Worked problems on a nanobody that binds a PqqD family protein

The target is a PqqD family protein from Streptomycetaceae, and the sequence used may be one domain of it. PqqD proteins are best known for carrying a peptide during the making of the cofactor PQQ. The binder is a nanobody. Every structure and every outcome below is a computer prediction, and nothing has been measured in a laboratory.

Target sequence: MLTVAPGVHHAHVGGQTAILNVGTGRWVMLDPAASRIWQAIVLRGGVEGLAEEIAIPSGADTAAVHRAIGAAVNGMVDRGLLTDPGALRVRRPWRRKGGGR

Starting binder sequence: QVQLVESGGGLVQAGGSLRLSCAASGRTSSIEAMGWFRQAQGKEREFVATILFSGDITYYTNSVKGRFTISRDDATNTVYLQMNSLKPEDTAIYYCAAQEEDYISGKGGSPSLDYWGQGTQVTVSS

Here is the predicted structure of the unmutated complex.
């Protein structure tokens, strides 16, 4: 389950989301797609089903949308915005890796 | 490149006020936020205040809320920290920092660069 890390705050600026990590003092802007992903995490604790919700109405490639969501989530984790020992539960055909990241 | 020059530090009595300035020069068009950090002797550097240039959104660490105000003058690329009701525990070297734009998107993005000033000493006597 993904949760917002301590010391993280967000604001809406001109229709975009800006996120501050107080520990680092750094801001990051989210584009509309990343904002939707962030909101899903805040409201639902994860991104399960989100790729299908995005891809099916638009006819987009669901696998490509899964990868884009994964990249955005990794960017949030790398910046210290999210907390979860299993946040990067990347499913591969042959293995799953736990929290020593 | 971006250079940051702090000024306005000094010695002040408890309860007094100081105004710190940080002037940014060089290739400043990519700077999206600026802020202040401080480091007391024997302690780790800590966040004090920040201003996001888009929307002039500010945040403060809890110990300075209501006493310190961050502001900017975009005509001069200068950020200020007005420090009121100073306490001895505010004694530290104050560093200005600047951040380039950083984004998360499906296209990826490059990490922004951080720039730091040299620091200015603030000493609050009891």
């Amino acid at each position: 389950m993904l949760t917002v890390a301590p010391g993280v705050h967000h604001a809406h600026v001109g229709g975009q989301t800006a996120i501050l990590n107080v520990g680092t003092g750094r801001w990051v802007m989210l584009d509309p797609a990343a904002s939707r992903i962030w909101q899903a995490i805040v409201l639902r604790g994860g991104v399960e089903g989100l790729a299908e919700e995005i891809a099916i109405p638009s006819g987009a490639d669901t696998a490509a949308v899964h990868r884009a969501i994964g990249a955005a989530v990794n960017g949030m984790v790398d910046r210290g915005l999210l907390t979860d020992p299993g946040a990067l539960r990347v499913r591969r055909p042959w293995r799953r890796k736990g929290g020593g990241r | 490149q971006v250079q940051l020059v702090e000024s306005g530090g000094g010695l002040v009595q408890a309860g007094g006020s100081l105004r710190l300035s940080c002037a940014a020069s060089g290739r400043t068009s990519s700077i999206e936020a600026m802020g202040w950090f401080r480091q007391a002797q024997g302690k780790e550097r800590e966040f004090v205040a920040t201003i996001l240039f888009s929307g002039d959104i500010t945040y403060y660490t809890n110990s300075v809320k209501g006493r310190f105000t961050i502001s900017r003058d975009d005509a001069t690329n200068t950020v200020y920290l007005q420090m009121n009701s100073l306490k001895p525990e505010d004694t530290a070297i104050y560093y200005c920092a600047a951040q380039e734009e950083d984004y998360i998107s499906g296209k990826g993005g490059s990490p922004s660069l951080d720039y730091w000033g040299q620091g200015t000493q603030v000493t609050v006597s009891s």

Residues are numbered sequentially along each chain as shown, not by an antibody scheme. In the starting model, the binder's CDR2 and CDR3 cover the target's strands. A33, T50, L52, I57 and Y59 gather around the target's W27, and T50 also hydrogen-bonds to it. Q99 packs on the target's R26 and W27 and hydrogen-bonds to the W27 backbone. In CDR3, I104 sits among the target's V28, L30, A34, A72, M76 and R79, while the backbones of D102 and I104 pair with the target's M29 and D31. Two acids face two target arginines: D102 forms a salt bridge with R79, and D114 forms one with R26. Framework residues F37 and F47 rest on the target's T24, V22 and G25. In each problem, a mutant is compared with the running best, which at first is this starting design.

Problem: S112, late in CDR3, hydrogen-bonds to the target's R26. The mutation S112P removes that hydroxyl. Does the mutant enhance binding of the binder to the target?

Solution: Yes, it is predicted to enhance binding, and S112P is carried into the running best. P112 only brushes the target's R26, and S105 loses its packing on the target's D31. The contacts therefore don't explain the gain. One possibility is that proline stiffens the loop.

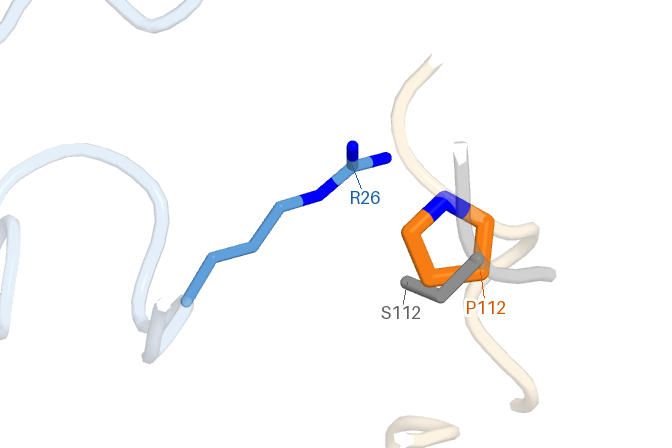
Close-up of S112P, with the old side chain in gray, the new one in orange and the target's R26 in blue. Only one of the repeated predictions is pictured each time, with dashes for its possible hydrogen bonds; the description keeps to bonds found in a majority of the models.

Problem: Y103 in CDR3 packs on the target's M29, while G108, further along the loop, has no steady target contact. The mutant is Y103R+G108S. Does it weaken or strengthen the association of the binder with the target?

Solution: It does neither, according to the prediction, and the running best stays as it was. R103 still packs on the target's M29, and S108 comes only loosely near A71 and A72. Arginine's long carbon chain can probably cover a methionine about as well as a tyrosine ring does.

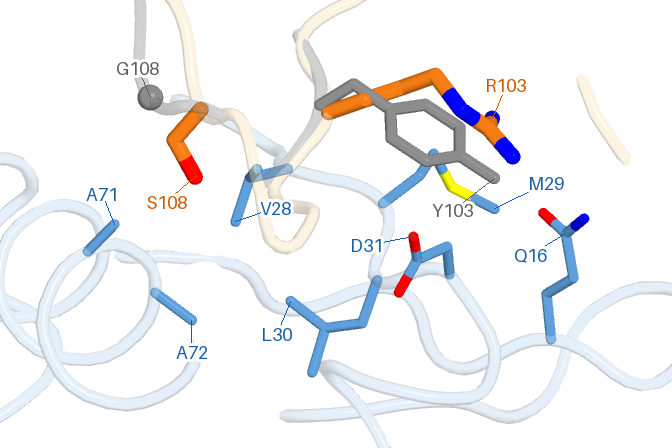
Close-up of Y103R and G108S, with the target's Q16, V28, M29, L30, D31, A71 and A72.

Problem: Four CDR2 mutations arrive together: T50V+I51T+L52N+S54G. T50 packs on the target's L20 and W27 and hydrogen-bonds to W27. L52 packs on W27, I51 lies near it, and S54 lies near V13. Suppose someone swapped in all four. Would that be an upgrade for binding?

Solution: No, a large downgrade is predicted, and none of the four is kept. The model no longer places the binder reliably, so there are no new contacts to read. The set removes T50's hydroxyl and puts a polar side chain where L52 met the target's W27. Either change may contribute, but the mutant can't say which matters.

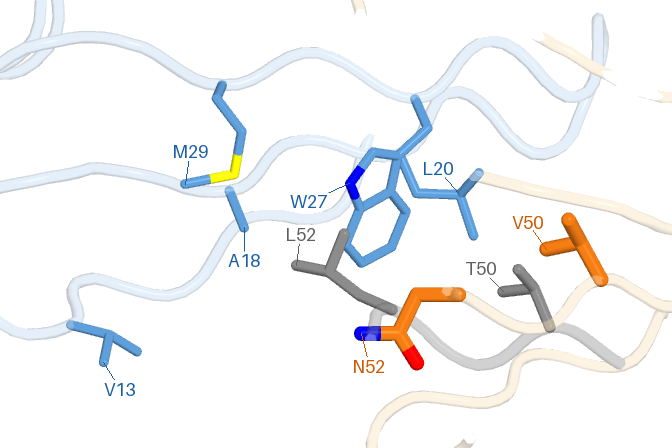
Close-up of T50V and L52N, with the target's V13, A18, L20, W27 and M29.

Problem: Y103 again packs on the target's M29, and S110, later in CDR3, sits loosely near R79. The mutant is Y103N+S110T. Does it enhance binding?

Solution: No, binding is predicted to be essentially unaltered, and the running best stands. N103 gives up M29, but its backbone hydrogen-bonds to the target's R79. T110 has no steady contact. Elsewhere, Y59 loses its hydrogen bond to the target's H9, and I104 loses its packing on A72. The new bond to R79 may offset some of these losses.

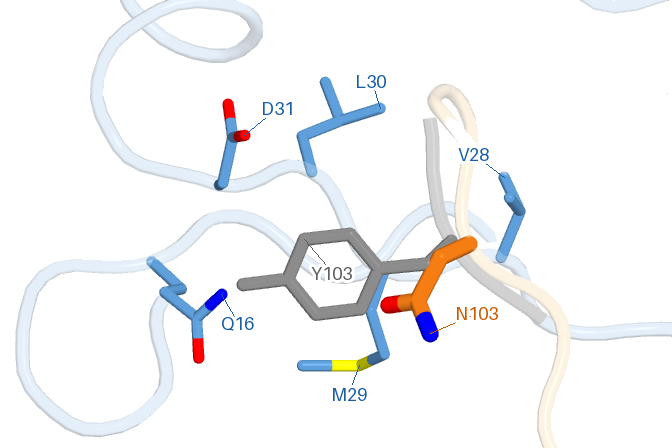
Close-up of Y103N, with the target's Q16, V28, M29, L30 and D31.

Problem: I57, at the far end of CDR2, packs on the target's W27. The mutation is I57L, alone. Does the mutant weaken or strengthen the association?

Solution: Neither, by prediction, so the running best keeps I57. L57 packs on the same target W27. The two side chains are equally greasy and nearly the same size, which probably explains the tie.

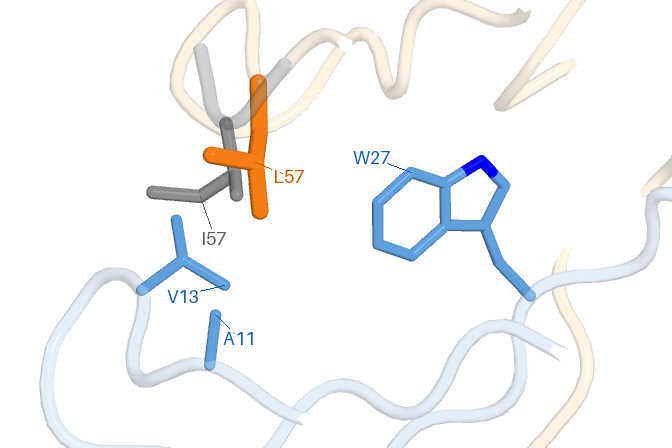
Close-up of I57L, with the target's A11, V13 and W27.

Problem: The mutant is E32D+I57L+Y103R+G109S. E32 in CDR1 has no steady target contact. I57 packs on the target's W27 and Y103 on its M29, while the backbone of G109 hydrogen-bonds to R79. Suppose someone swapped in this set. Would that be an upgrade?

Solution: Yes, a predicted upgrade, and all four mutations join the running best. L57 now packs on the target's V13 as well as W27. S109 hydrogen-bonds to R79 through its side chain, R103 touches Q16, V28, M29 and R79 only lightly, and D32 still contacts nothing. I57L alone made no difference, and Y103R made none beside G108S. The gain may come from G109S, E32D or the combination, and the contacts don't settle it.

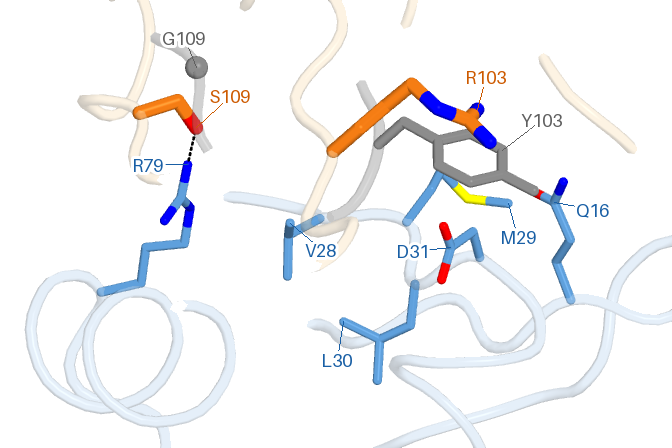
Close-up of Y103R and G109S, with the target's Q16, V28, M29, L30, D31 and R79.

Problem: The mutant is L52W+Q99D+P112D+D114Q. L52 packs on the target's W27. Q99 packs on R26 and W27 and hydrogen-bonds to the W27 backbone. The backbone of P112 hydrogen-bonds to R26, and D114 forms a salt bridge with R26. Does the mutant enhance binding?

Solution: No, it is predicted to reduce binding greatly, and the running best is unchanged. W52 spreads over the target's V13, A18, W27 and M29, but D99 and D112 keep only loose contacts. Q114 packs on R26 and hydrogen-bonds to it, and L57 loses V13. A likely factor is that neutral glutamine can't replace the salt bridge to R26, though four changes are mixed here.

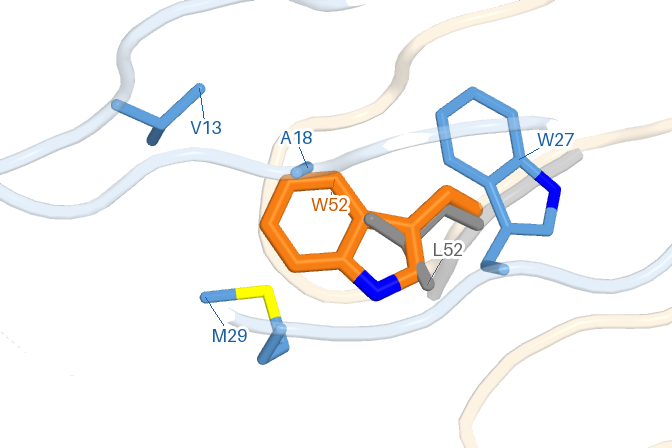
Close-up of L52W, with the target's V13, A18, W27 and M29.

Problem: L113, near the end of CDR3, lies loosely beside the target's R26. The mutation is L113N. Does the mutant weaken or strengthen the association?

Solution: Neither, as far as the prediction shows, and L113 stays. N113 has the same loose contact with the target's R26. A side chain that does so little at the interface can probably change from greasy to polar at little cost.

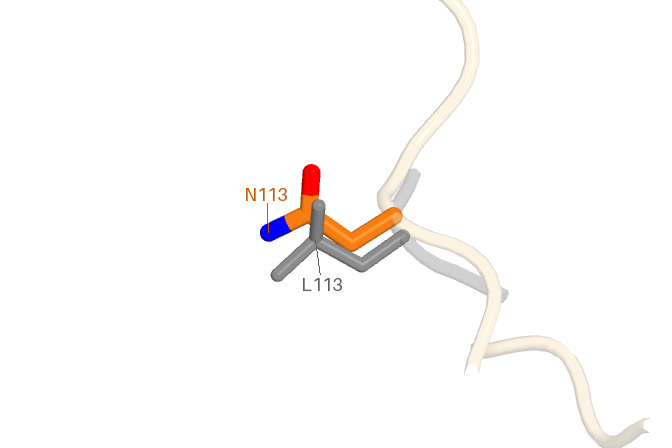
Close-up of L113N, where no target residue is close enough to be drawn.

Problem: I104 packs on the target's V28, L30, A34, A72, G75, M76 and R79, and its backbone pairs with M29 and D31. P111 packs on R79. Suppose someone swapped in I104N+P111L. Would that be an upgrade?

Solution: No, a large downgrade is predicted, and neither mutation is kept. The binder has no dependable placement in the model, so the new contacts can't be read. Putting a polar asparagine among so many greasy target residues is the likelier cause, although P111L isn't tested apart from it.

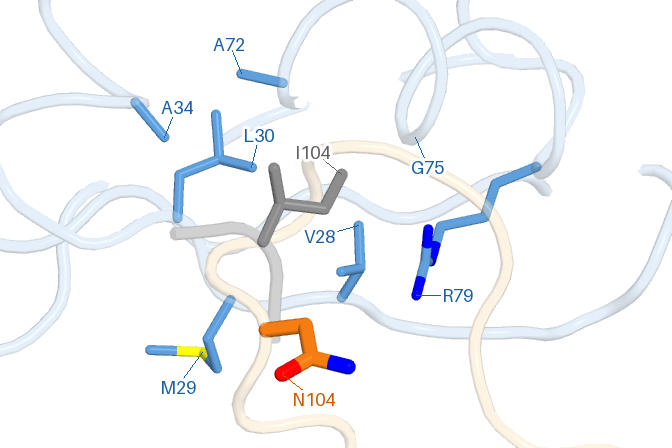
Close-up of I104N, the mutant laid onto the earlier design's pose, with the target's V28, M29, L30, A34, A72, G75 and R79.

Problem: The mutant is S54W+P111E+P112D+L113D. S54 in CDR2 lies near the target's V13. In CDR3, P111 packs on R79, the backbone of P112 hydrogen-bonds to R26, and L113 lies near R26. Does the mutant enhance binding?

Solution: No, it is predicted to reduce binding, and the running best stands. Yet new contacts are plentiful. W54 packs on the target's V13, G14, Q16 and M29, and D113 forms a salt bridge with K97. D102 gains a salt bridge with R26, and the backbone of G106 hydrogen-bonds to D31. E111 and D112 are left with light contacts. The contacts don't explain the loss, though giving up two stiff prolines may play a part.

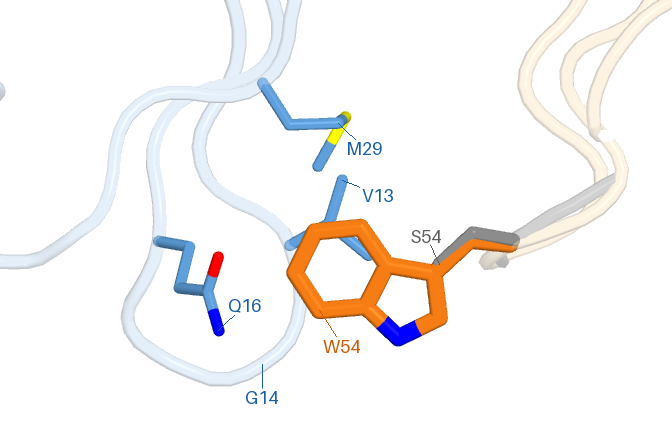
Close-up of S54W, with the target's V13, G14, Q16 and M29.

Problem: G55 in CDR2 lies near the target's V13, and S105 in CDR3 lies near D31. The mutant is G55L+S105P. Does it weaken or strengthen the association?

Solution: It is predicted to strengthen it, and both mutations enter the running best. L55 packs on the target's V13 and M29, and P105 packs on D31. In exchange, D102 no longer packs on R79, and S109 loses its hydrogen bond there. Leucine probably helps by giving the target's greasy V13 and M29 a partner that glycine can't, but the two mutations aren't separated.

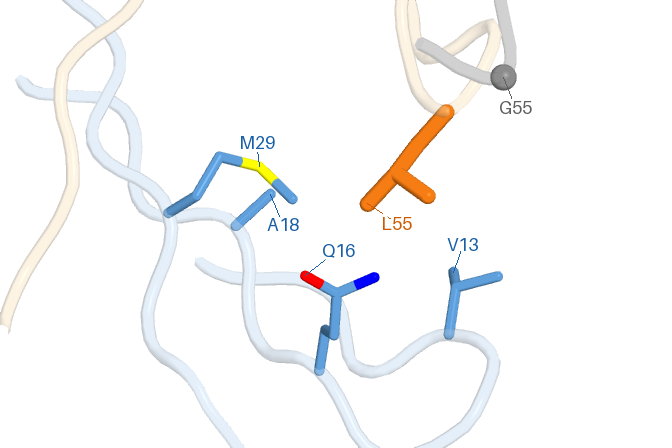
Close-up of G55L, with the target's V13, Q16, A18 and M29.

Problem: D102 in CDR3 forms a salt bridge with the target's R79, packs on V28, and pairs backbone to backbone with M29. Suppose someone swapped in D102M alone. Would that be an upgrade?

Solution: No, a downgrade is predicted, and D102 stays. M102 keeps the backbone pairing and packs on the target's R26, V28 and R79. The backbone of K107 gains a hydrogen bond to R79, and L113 packs on G25 and R26. The likely cost is the lost salt bridge, since methionine carries no charge to match the arginine.

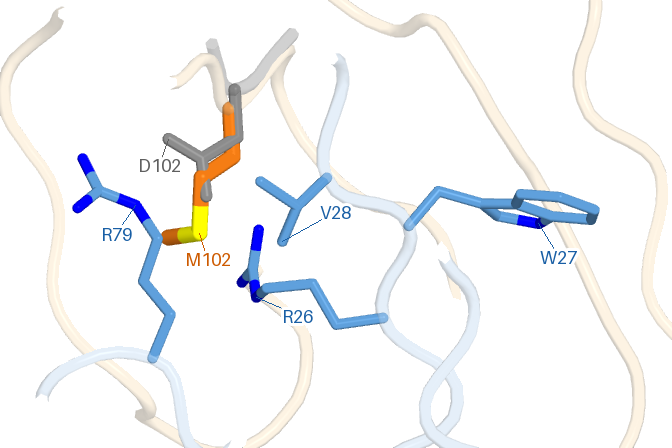
Close-up of D102M, with the target's R26, W27, V28 and R79.

Problem: The mutant is L52M+L55I+D102W+L113F. L52 packs on the target's W27 and L55 on V13 and M29. D102 has its salt bridge with R79, and L113 lies near R26. Does the mutant enhance binding?

Solution: No, it is predicted to reduce binding greatly, and nothing is carried forward. M52 packs on the target's W27 and M29, I55 keeps only M29, and F113 has no steady contact. W102 packs on R26, V28 and R79 and keeps its backbone pairing with M29. The backbones of R103 and G108 gain hydrogen bonds to R79, and S109 packs on D78. Losing the acid at 102 probably hurts here, as it seems to in D102M, but the other shares are unknown.

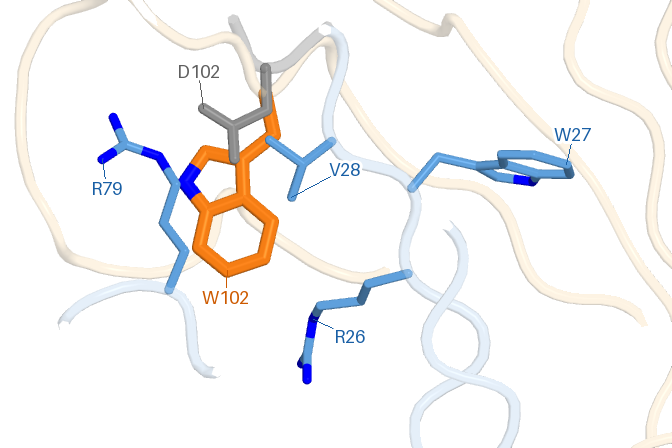
Close-up of D102W, with the target's R26, W27, V28 and R79.

Problem: The mutant is R103N+I104R+P105W+L113F, all in CDR3. R103 hydrogen-bonds to the target's Q16 and packs on M29. I104 fills the greasy site around V28, L30, A72, G75 and M76. P105 packs on D31, and L113 lies near R26. Does the mutant weaken or strengthen the association?

Solution: It is predicted to weaken it severely, and the running best is kept. R104 retains only a backbone hydrogen bond to the target's R79, while W105 packs on V28, L30, A34, A72, G75 and M76. N103 grazes M29, and F113 packs on T24 and G25. L55 loses V13, and D102 loses V28. A charged arginine probably suits the greasy site poorly, and the tryptophan next door doesn't make up the difference.

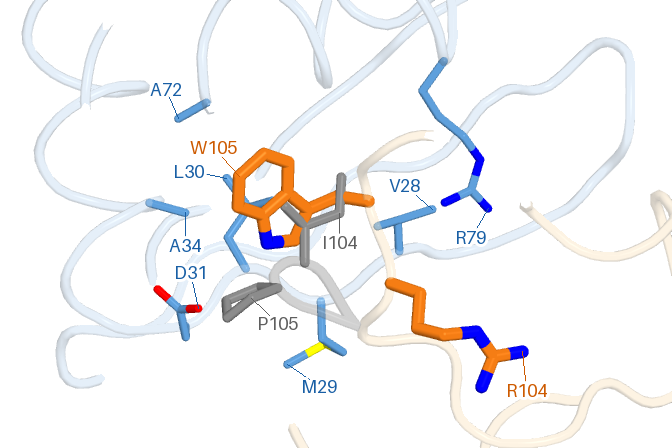
Close-up of I104R and P105W, the old binder laid onto the new pose, with the target's V28, M29, L30, D31, A34, A72 and R79.

Problem: L55 packs on the target's V13 and M29, and L113 lies near R26. Suppose someone swapped in L55K+L113V. Would that be an upgrade?

Solution: No, more of a wash by prediction, so both leucines stay. K55 still packs on the target's V13 and M29 and adds a hydrogen bond to Q16, and V113 stays loosely near R26. Lysine's long carbon chain can probably stand in for leucine while its charged end meets a polar neighbor.

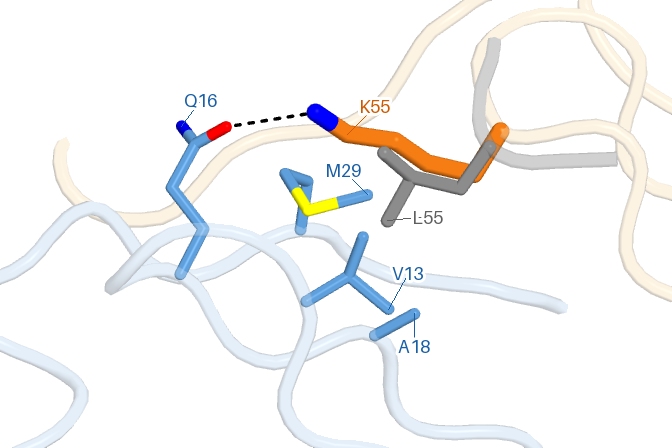
Close-up of L55K, with the target's V13, Q16, A18 and M29.

Problem: T50 in CDR2 packs on the target's L20 and W27 and hydrogen-bonds to W27. The mutation is T50I, alone. Does the mutant enhance binding?

Solution: No, it is predicted to reduce binding, and T50 stays. I50 packs on the same target L20 and W27, but the hydrogen bond is gone. Isoleucine has no hydroxyl, which is the likeliest reason for the loss.

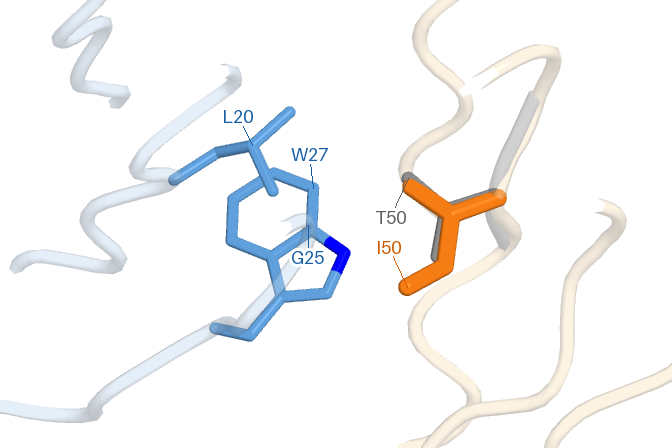
Close-up of T50I, the old binder laid onto the new pose, with the target's L20, G25 and W27.

Problem: The mutant is I51M+Q99D+I104L+P112W. I51 lies near the target's W27, and Q99 packs on R26 and W27 and bonds to the W27 backbone. I104 fills its greasy site, and P112 lies near R26. Does the mutant weaken or strengthen the association?

Solution: It is predicted to weaken it severely, and none of the four is kept. D99 gains a salt bridge with the target's R26 but gives up W27. L104 keeps the backbone pairing and most of its packing, losing A72. M51 stays loosely near W27, and the backbones of W112 and S110 hydrogen-bond to R26. F37 loses T24, and L55 loses V13. Losing Q99's hold on W27 is one plausible cause among several.

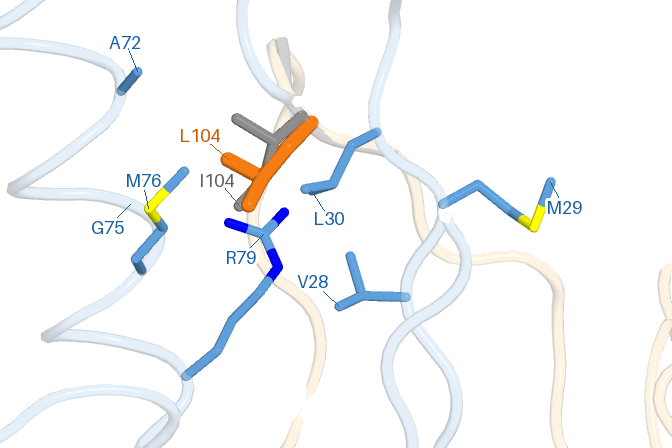
Close-up of I104L, with the target's V28, M29, L30, A72, G75, M76 and R79.

Problem: The mutant is T50S+L57F+Y59F+D114E. T50 packs on the target's L20 and W27 and hydrogen-bonds to W27. L57 packs on A11 and W27. Y59 packs on H9, L20 and V22 and hydrogen-bonds to H9, and D114 forms a salt bridge with R26. Suppose someone swapped in this set. Would that be an upgrade?

Solution: No, more of a wash by prediction, and the running best stands. S50 keeps the hydrogen bond to the target's W27 but not the packing. F57 packs on A11, V13, A18 and W27. F59 loses only the bond to H9, and E114 keeps the salt bridge. F47 gains L20, while F37 loses T24. Each replacement preserves the main character of the old residue, which probably accounts for the tie.

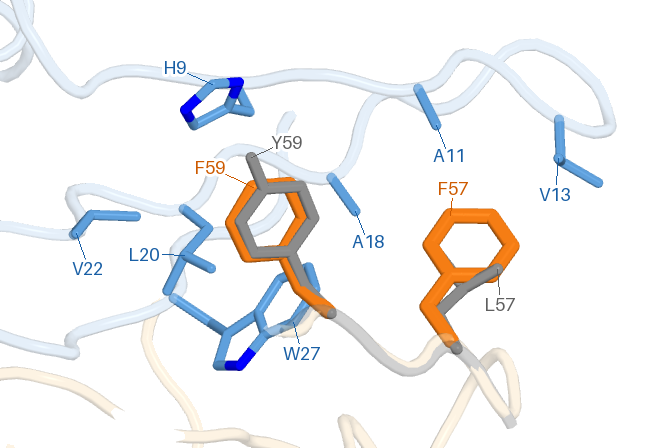
Close-up of Y59F and L57F, the old binder laid onto the new pose, with the target's H9, A11, V13, A18, L20, V22 and W27.

The overall best is therefore the running best after G55L+S105P. It carries E32D, G55L, I57L, Y103R, S105P, G109S and S112P, and it is predicted to bind far better than the starting design.

Final binder sequence: QVQLVESGGGLVQAGGSLRLSCAASGRTSSIDAMGWFRQAQGKEREFVATILFSLDLTYYTNSVKGRFTISRDDATNTVYLQMNSLKPEDTAIYYCAAQEEDRIPGKGSSPPLDYWGQGTQVTVSS

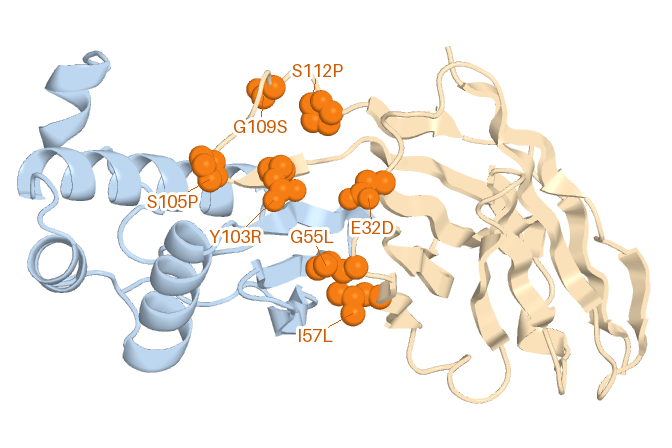
The whole final complex, with the target in pale blue, the binder in pale orange and the side chains that differ from the start as orange spheres.

What does this target want from a binder? The predictions favor greasy side chains against its greasy strands, with polar or charged groups only where they meet a partner. Position 104 calls for isoleucine: asparagine and arginine both appear in mutants that fall far behind, and even leucine appears in one, though never alone. Position 102 wants an acid for the target's R79, as D102M shows by itself. Position 114 also wants an acid, for R26, and glutamate seems to serve as well as aspartate.

Around the target's W27, position 50 needs a small side chain with a hydroxyl. T50I loses ground alone, while serine is tolerated within a set. L52 and Q99 are best left alone, since every mutant that changes them is predicted to do far worse, always with other changes present. Position 57 accepts isoleucine or leucine and probably phenylalanine, and position 59 seems content with either aromatic ring. At 55, leucine or lysine can cover the target's V13 and M29.

Positions 103 and 113 are more forgiving, though not every set that changes them holds up. Proline at 112 is favored on its own evidence, and proline at 105 only alongside G55L. Finally, be wary of adding bulk just to gain contacts: tryptophan at 52, 54, 102, 105 or 112 always comes in a mutant predicted to lose ground, even where it touches more of the target.